Designing an antibody Fv against a HicB family antitoxin

The surface covered by this antibody spans strands, loops and a helical stretch of a bacterial type II toxin-antitoxin system HicB family antitoxin, and it mixes acidic, aromatic and aliphatic side chains. All structures and binding outcomes here are computed predictions, with nothing measured in an assay.

Target sequence: MPRSTHFPVLIEQDKDGVYIVSCPMFQGCHSYGYTLEEAMENIREAIQACRDEMADISEASTKFIGLRDLELSL

Starting Fv: VH: EVQLVESGPGLVKPSETLSLTCTVSRFSLSGVILTWIRQPPGKGLEWIGGIIGSEYTRYSSWAKSRVTISVDTSKNQFSLKLSSVTAADTAVYYCARTGSRSDDPRDWFVLWGQGTLVTVSS VL: DIQMTQSPSSLSASVGDRVTITCQSIKSIGKNTVGWYQQKPGKAPKLLIYEASSLQSGVPSRFSGSGSGTDFTLTISSLQPEDFATYYCAGLNKALYMTTFGQGTKVEIK

Predicted structure:
């Protein structure tokens, strides 16, 4: 079993249906795709690139707990 | 026909910030990568960076520390700011856009502005 | 970052000649990540070929692209007067949507 490290991925979709995916564990870690499968494949590669850049430096010690959808009135 | 038009000062003093705006007509800013590319006089094309989803930016290695690309959807514009300029930043600056979902090919620069020369000089 | 090296840096040719320009990446890259642009003096670049061999709409069929791995080519089968320009290959990292241009090849009429 490879060492299990979890990376949260935020999935968004713009008005034209393009998927925009990001990993909040790294600054500037995002990608996109024209299908969700393509976007997830691309963010996996982007996450790996971000991990490689940070091999010598630990920038974050926070633990991802989750996302919440809050509704606010005007 | 969709158009992109670069605008901004043609002359910038050393150490100051180069600031350009690309005004977009006849298309949505979503679904595409909005991009800045420059070309020093007599030299080749140099990719600076791009933005997708109004807030997700990617920059070339040399640009990361000095460049900000942003979008103003209310004005149908996106911008380039390049800080701490030197004579080496003298170039023609192009804005460009990748293909949309309705325009193939995607991922490739199918629309370009006419370019604007920015000279860095005392 | 992808690195792309073009050759030759310039060439002279006659109308009707077959012209071949090459572009080489340091690492093997997918053909869906290579494109070619044409730039005439004083004008913005124009996309000619995408994904190594696909012809952009409105581009004459005398332009073609080929290649795989590290070596890619742009061919003009019969050079026309309007083809005098500088040609750039481009490598695309799709996951990072980063583009790298080759240094360009200037095509001049003899």
């Amino acid at each position: 079993m490879p060492r299990s490290t979890h990376f949260p991925v935020l999935i968004e979709q713009d008005k034209d249906g393009v998927y925009i995916v990001s990993c909040p564990m790294f600054q500037g870690c995002h990608s996109y795709g024209y299908t969700l499968e393509e976007a997830m494949e691309n963010i996996r590669e982007a996450i790996q690139a971000c991990r490689d850049e940070m091999a010598d430096i630990s920038e974050a010690s926070t633990k991802f707990i989750g996302l919440r959808d809050l509704e606010l009135s005007l | 026909e969709v158009q992109l038009v670069e605008s901004g000062p043609g002359l910038v003093k050393p150490s100051e910030t180069l600031s350009l705006t690309c005004t977009v007509s006849r298309f949505s800013l979503s679904g595409v990568i909005l991009t800045w590319i420059r070309q020093p006089p007599g030299k080749g094309l140099e990719w600076i960076g791009g933005i997708i989803g109004s807030e997700y930016t990617r920059y070339s290695s040399w640009a990361k520390s000095r460049v900000t690309i942003s979008v103003d959807t209310s004005k149908n514009q996106f911008s380039l700011k390049l800080s701490s300029v030197t004579a080496a930043d003298t170039a023609v600056y192009y804005c460009a856009r990748t293909g949309s979902r309705s325009d193939d090919p995607r991922d490739w620069f199918v629309l370009w502005g006419q370019g604007t020369l920015v000279t860095v000089s005392s | 970052d992808i690195q792309m090296t073009q050759s030759p840096s310039s060439l002279s040719a006659s109308v009707g000649d077959r012209v071949t320009i090459t572009c080489q990446s340091i690492k093997s890259i997918g053909k869906n990540t290579v494109g070619w642009y044409q730039q005439k003096p004083g004008k913005a670049p124009k996309l000619l070929i995408y994904e190594a061999s696909s012809l952009q709409s409105g581009v004459p069929s005398r332009f073609s692209g080929s290649g795989s791995g590290t070596d890619f080519t742009l061919t003009i089968s019969s050079l026309q007067p309007e083809d005098f320009a500088t040609y750039y290959c481009a490598g695309l990292n799709k996951a990072l949507y980063m583009t790298t241009f080759g240094q360009g090849t200037k095509v001049e009429i003899k």

Binder residues are marked HC (heavy chain) or LC (light chain), and unmarked residues belong to the target. Numbering runs sequentially along each chain and follows no antibody scheme. Each round mutates the parent sequence, meaning the best design so far.

Round 1. HC Tyr56, in CDR-H2, hydrogen-bonds to Glu12 and lies against Ile20 and His30, while HC Asp107, in CDR-H3, hydrogen-bonds to Tyr32. What is the binding outcome of HC p.Tyr56Gly/p.Asp107Glu?

Prediction: A large reduction. The variant cannot be placed confidently on the target. Glycine removes the whole tyrosine side chain and glutamate lengthens the acid's reach, so either could be responsible.

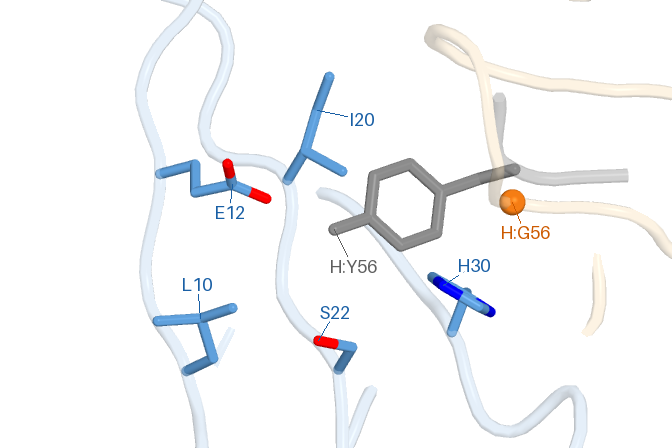
HC p.Tyr56Gly beside target Glu12, Ile20 and His30, with the old side chain gray, the new one orange and target residues blue. Here and below, any dashes link polar atoms that lie close in one sampled model; the text follows the consensus of the predictions, so the two can differ.

Round 2. HC Tyr56 touches Glu12, Ile20 and His30. Does HC p.Tyr56Gln alone retain, exceed or fall short of the parent's binding?

Prediction: It falls far short, again without a reliable pose. Glutamine can hydrogen-bond, but probably cannot replace a ring that covers Ile20 and His30 while holding a hydroxyl toward Glu12.

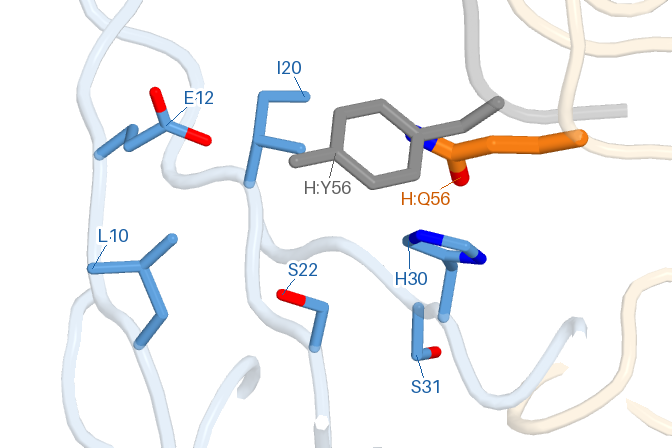
HC p.Tyr56Gln near target Glu12, Ile20 and His30.

Round 3. In CDR-H2, HC Gly53 has no steady contact and HC Thr57 grazes His30. Is HC p.Gly53Asn/p.Thr57Pro favorable for binding?

Prediction: No, unfavorable. No trustworthy pose emerges to explain why. Proline restricts the backbone and might distort the loop beside HC Tyr56, though its effect is not isolated.

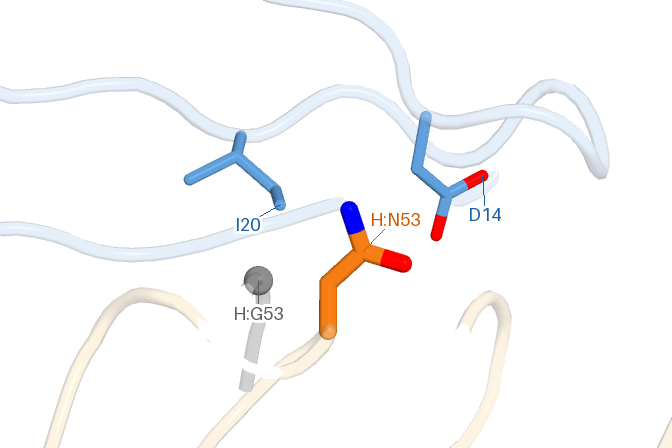
HC p.Gly53Asn, laid onto the parent's pose, near target Asp14 and Ile20.

Round 4. HC Gly31, in CDR-H1, brushes Asp14 and Val18, and HC Arg106, in CDR-H3, rests on Tyr34. What does HC p.Gly31Lys/p.Arg106Ile do to binding?

Prediction: A large reduction, with the binder's placement uncertain. Lysine may be too bulky despite the nearby acids, or isoleucine too short to reach Tyr34.

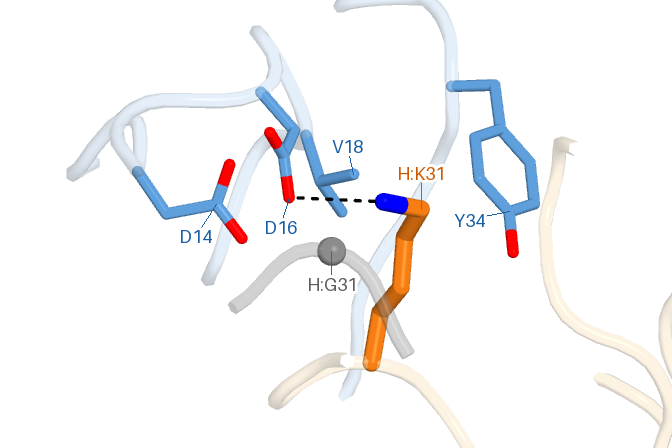
HC p.Gly31Lys near target Asp14, Asp16, Val18 and Tyr34.

Round 5. In CDR-H2, HC Ile52 lies against Tyr32, and HC Gly53 makes no lasting contact. How does HC p.Ile52Leu/p.Gly53His compare with the parent's binding?

Prediction: It exceeds it. HC Leu52 reaches both Ile20 and Tyr32, HC His53 settles against Asp14 and Ile20, and HC Arg58 gains a hydrogen bond to His30. Together the mutations probably cover hydrophobic Ile20 more fully. This variant becomes the parent sequence.

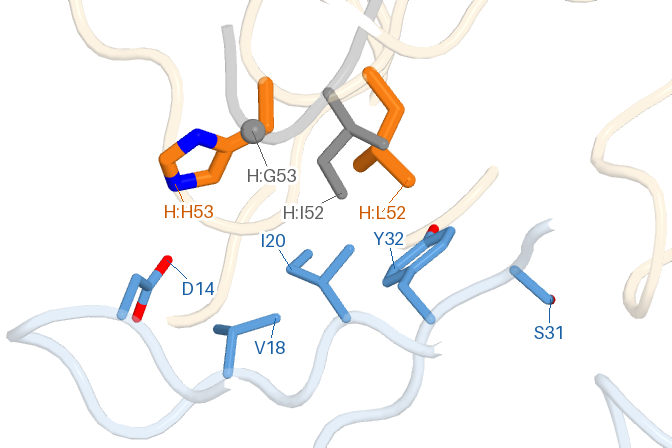
HC p.Ile52Leu/p.Gly53His beside target Asp14, Ile20 and Tyr32.

Round 6. HC His53 touches Asp14 and Ile20, while HC Arg101, in CDR-H3, leans on Tyr34 and makes a backbone hydrogen bond with it. Would HC p.His53Asn/p.Arg101Tyr favor binding?

Prediction: No, it is unfavorable. HC Asn53 hydrogen-bonds to Asp14 but leaves Ile20, and HC Tyr101 keeps only the packing on Tyr34. The bonds from HC Tyr56 to Glu12 and HC Thr57 to His30 also disappear. One new polar contact seems too little to repay these losses.

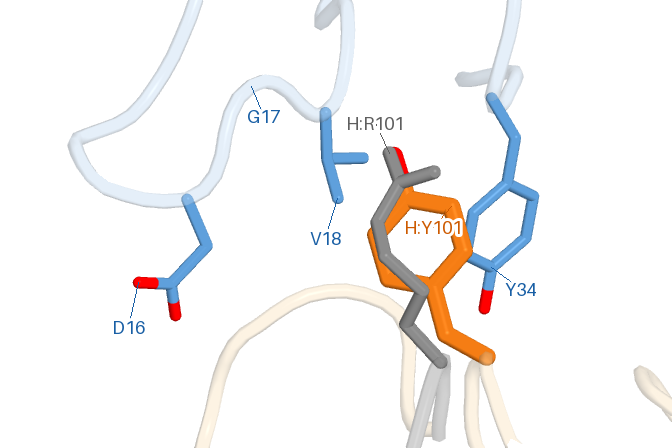
HC p.Arg101Tyr near target Asp16, Val18 and Tyr34.

Round 7. HC Gly31 now makes a backbone hydrogen bond to Tyr34, and HC Tyr56 touches Glu12, Ile20 and His30. What is the outcome of HC p.Gly31Tyr/p.Tyr56Met?

Prediction: A large reduction in binding. HC Met56 still covers Ile20 and His30 but cannot bond to Glu12. HC Tyr31 meets Asp16, Val18 and Tyr34, while HC Ser30 loses Asp14 and Asp16, and HC His53 loses Ile20. Crowding and the missing hydroxyl may both contribute.

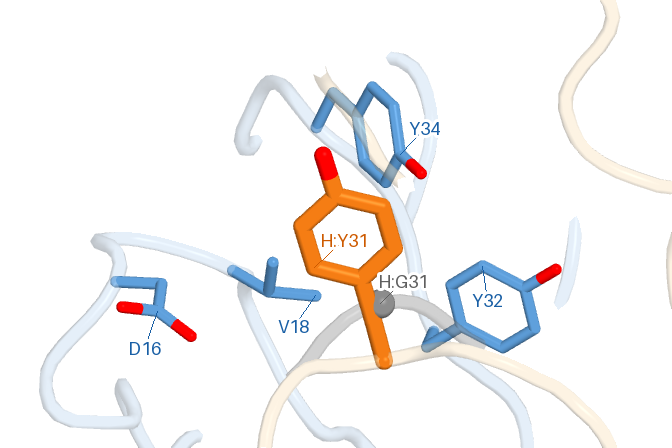
HC p.Gly31Tyr near target Asp16, Val18 and Tyr34.

Round 8. LC Gly30, in CDR-L1, has no steady contact with the target. Does LC p.Gly30Lys retain, exceed or fall short of the parent's binding?

Prediction: It exceeds it. LC Lys30 forms a salt bridge with Glu45, and matching this acidic helix with a positive charge is the likely benefit. Hydrogen bonds also shift elsewhere: HC Ser30 releases Asp14 and Asp16, HC Gly31 switches from Tyr34 to Asp14, and HC Asp107 gains Tyr34. The mutation is carried forward.

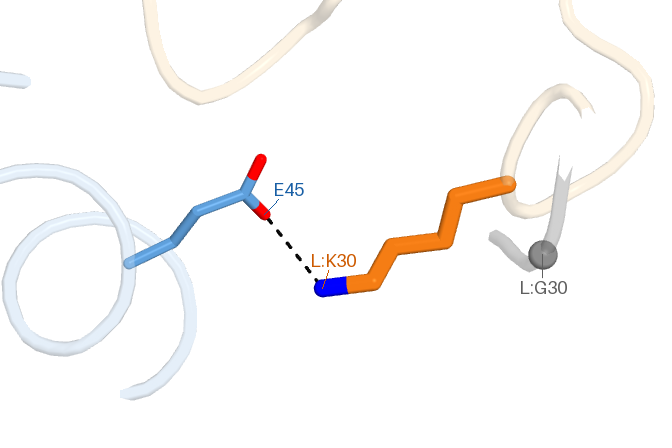
LC p.Gly30Lys beside target Glu45.

Round 9. HC Arg58, in CDR-H2, hydrogen-bonds to the backbone of Gly28 and His30 and also contacts the His30 side chain. LC Ala95, in CDR-L3, makes a backbone bond to Ser31 and sits against Asn42 and Glu45. Is HC p.Arg58Trp/LC p.Ala95Ser favorable for binding?

Prediction: Neutral, so the parent stays. HC Trp58 trades hydrogen bonds for packing across His30 and Tyr32, and LC Ser95 adds hydrogen bonds to Asn42 and Glu45. LC Tyr97 loses His30, and gains and losses may roughly cancel.

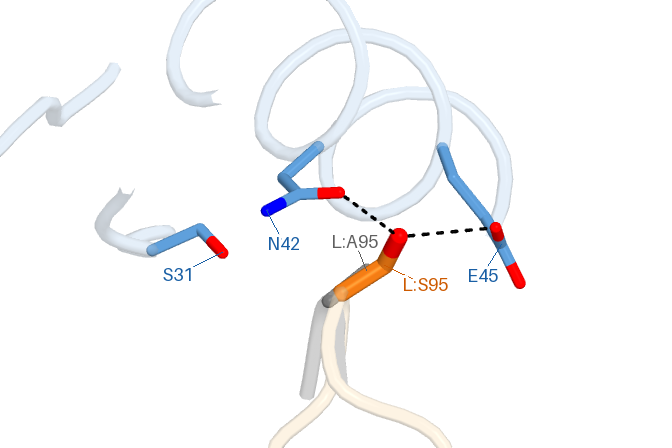
LC p.Ala95Ser beside target Ser31, Asn42 and Glu45.

Round 10. HC Arg58 bonds to Gly28 and His30, while LC Thr99, in CDR-L3, has no steady contact. What is the binding outcome of HC p.Arg58Trp/LC p.Thr99Leu?

Prediction: An improvement, giving a new parent sequence. HC Trp58 covers His30 and Tyr32 and this time keeps a bond to the His30 backbone. HC Thr57 bonds to His30, and HC Asp107 and LC Lys94 close onto Tyr32, although LC Tyr97 again loses His30. Fuller burial of Tyr32 may help. LC Leu99 makes no lasting contact, but tryptophan gave no net gain in round 9, so the credit stays with the pair.

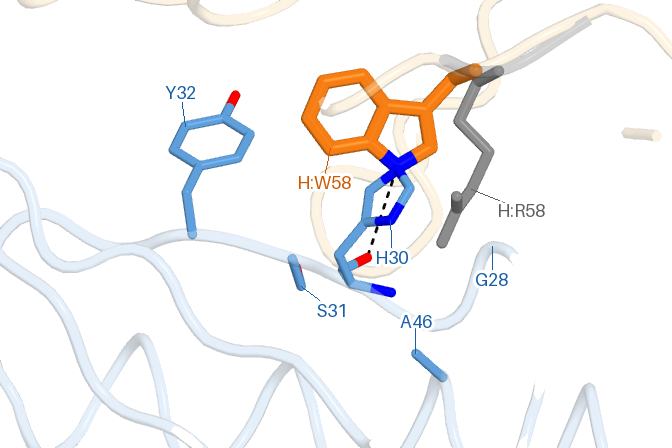
HC p.Arg58Trp near target Gly28, His30 and Tyr32.

Round 11. HC Gly31 makes a backbone bond to Asp14, and HC Asp107 both packs and hydrogen-bonds with Tyr32 and Tyr34. Does HC p.Gly31Asn/p.Asp107Pro match the parent's binding?

Prediction: It falls short. HC Asn31 keeps the backbone bond and adds contact with Asp16 and Val18, but HC Pro107 only rests on Tyr32. HC Leu52 loses Ile20, and LC Lys94 loses Tyr32 and its salt bridge to Glu38. Removing the carboxylate that engages both tyrosines is a plausible cause.

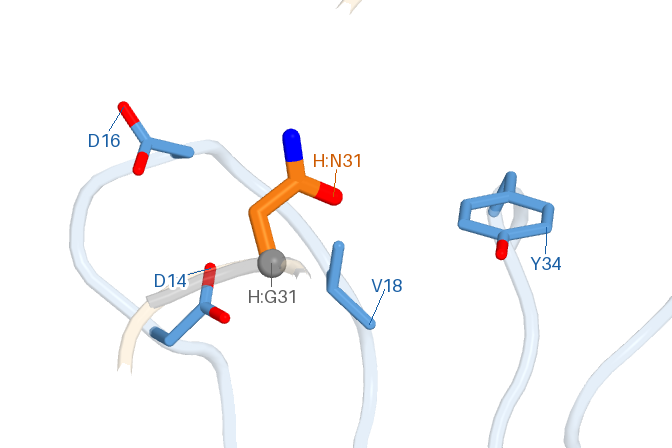
HC p.Gly31Asn near target Asp14, Asp16 and Val18.

Round 12. HC Gly31 bonds to Asp14, and LC Leu96, in CDR-L3, lies on Ala46 and Ala49 of the helix. Would HC p.Gly31Ala/LC p.Leu96Phe help binding?

Prediction: It neither helps nor harms, and is not kept. HC Ala31 swaps the Asp14 bond for contact with Val18, LC Phe96 extends to Glu45, and HC Leu52 loses Ile20. The alanine patch appears to accept either hydrophobic side chain.

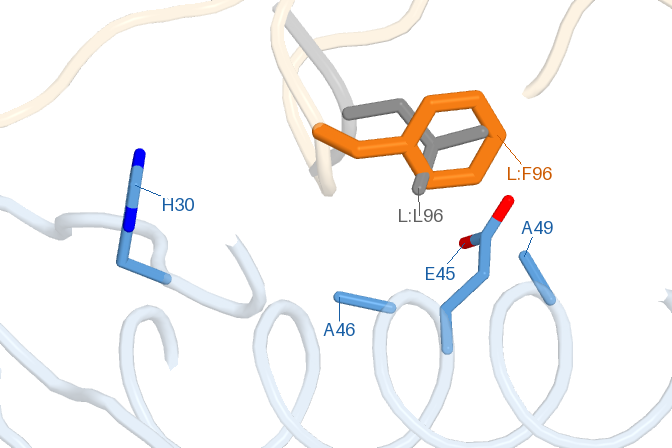
LC p.Leu96Phe beside target Glu45, Ala46 and Ala49.

Round 13. In CDR-L3, LC Lys94 lies along Tyr32 and Tyr34 and forms a salt bridge with Glu38, while LC Ala95 touches Ser31, Asn42 and Glu45. What does LC p.Lys94His/p.Ala95His do to binding?

Prediction: It reduces it. LC His94 makes only a backbone bond to Ser31. LC His95 keeps the alanine's contacts and gains a hydrogen bond to Glu45, but LC Asn93 loses its own. Histidine, shorter and mostly neutral, probably cannot replace lysine's reach and charge.

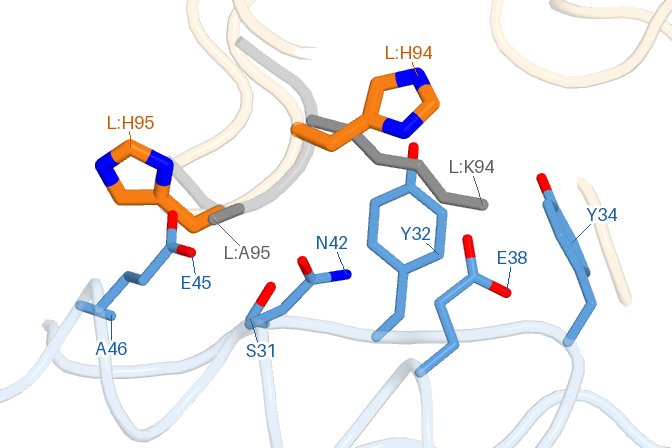
LC p.Lys94His/p.Ala95His near target Ser31, Tyr32, Tyr34, Glu38, Asn42 and Glu45.

Round 14. Neither HC Ser54, in CDR-H2, nor LC Met98, in CDR-L3, steadily touches the target. Does HC p.Ser54Lys/LC p.Met98Ser retain, exceed or fall short of the parent's binding?

Prediction: It retains it, and the parent stays. Neither new residue engages the target, suggesting that added positive charge does little without an acid in reach.

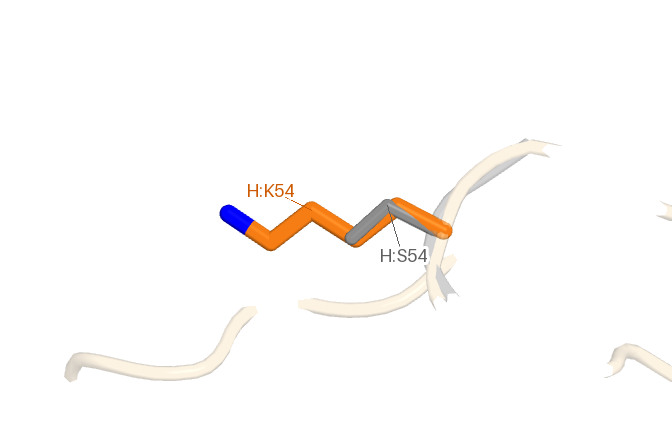
HC p.Ser54Lys, with no target residue close enough to be drawn.

Round 15. HC Arg101 now only skims Asp16. Is HC p.Arg101Lys favorable for binding?

Prediction: Neutral, and it is not adopted. Lysine preserves the charge and the glancing contact, which probably explains the similar result.

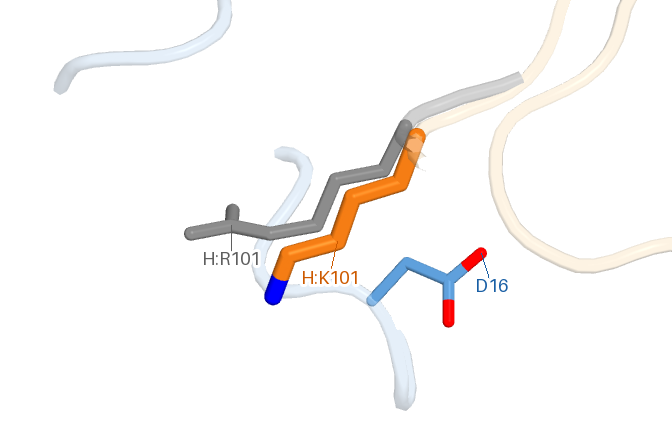
HC p.Arg101Lys near target Asp16.

The best design comes from round 10 and carries HC p.Ile52Leu/p.Gly53His/p.Arg58Trp and LC p.Gly30Lys/p.Thr99Leu. It is predicted to bind far better than the starting Fv, with a confidently modelled interface.

Final Fv: VH: EVQLVESGPGLVKPSETLSLTCTVSRFSLSGVILTWIRQPPGKGLEWIGGILHSEYTWYSSWAKSRVTISVDTSKNQFSLKLSSVTAADTAVYYCARTGSRSDDPRDWFVLWGQGTLVTVSS VL: DIQMTQSPSSLSASVGDRVTITCQSIKSIKKNTVGWYQQKPGKAPKLLIYEASSLQSGVPSRFSGSGSGTDFTLTISSLQPEDFATYYCAGLNKALYMLTFGQGTKVEIK

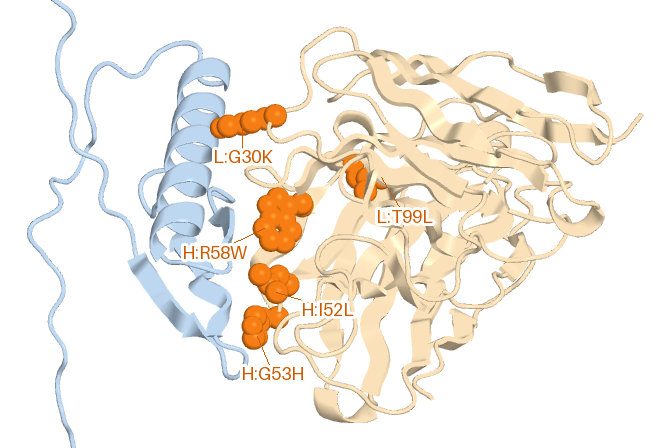
The whole final complex, with the target pale blue, the binder pale orange and side chains that differ from the start as orange spheres.

The predictions favor hydrophobic and aromatic cover over the target's Ile20, His30 and Tyr32. HC Tyr56 supplies a ring and a hydroxyl for Glu12, and is supported by HC Leu52, HC His53 and HC Trp58, each gained as part of a pair. HC Asp107 offers hydrogen bonds to Tyr32 and Tyr34. Along the acidic helix, the predictions favor long, positive side chains: LC Lys30 for Glu45, LC Lys31 for Glu41 and LC Lys94 for Glu38. Ala46 and Ala49 suit a hydrophobic residue at LC 96.

The predictions argue most clearly against replacing HC Tyr56. More tentatively, since these changes came in pairs, they discourage anything larger than alanine at HC 31, proline at HC 57, and giving up HC Asp107 or LC Lys94. Extra hydrogen bonds at LC 95 and positive charge without a partner bring no evident predicted gain.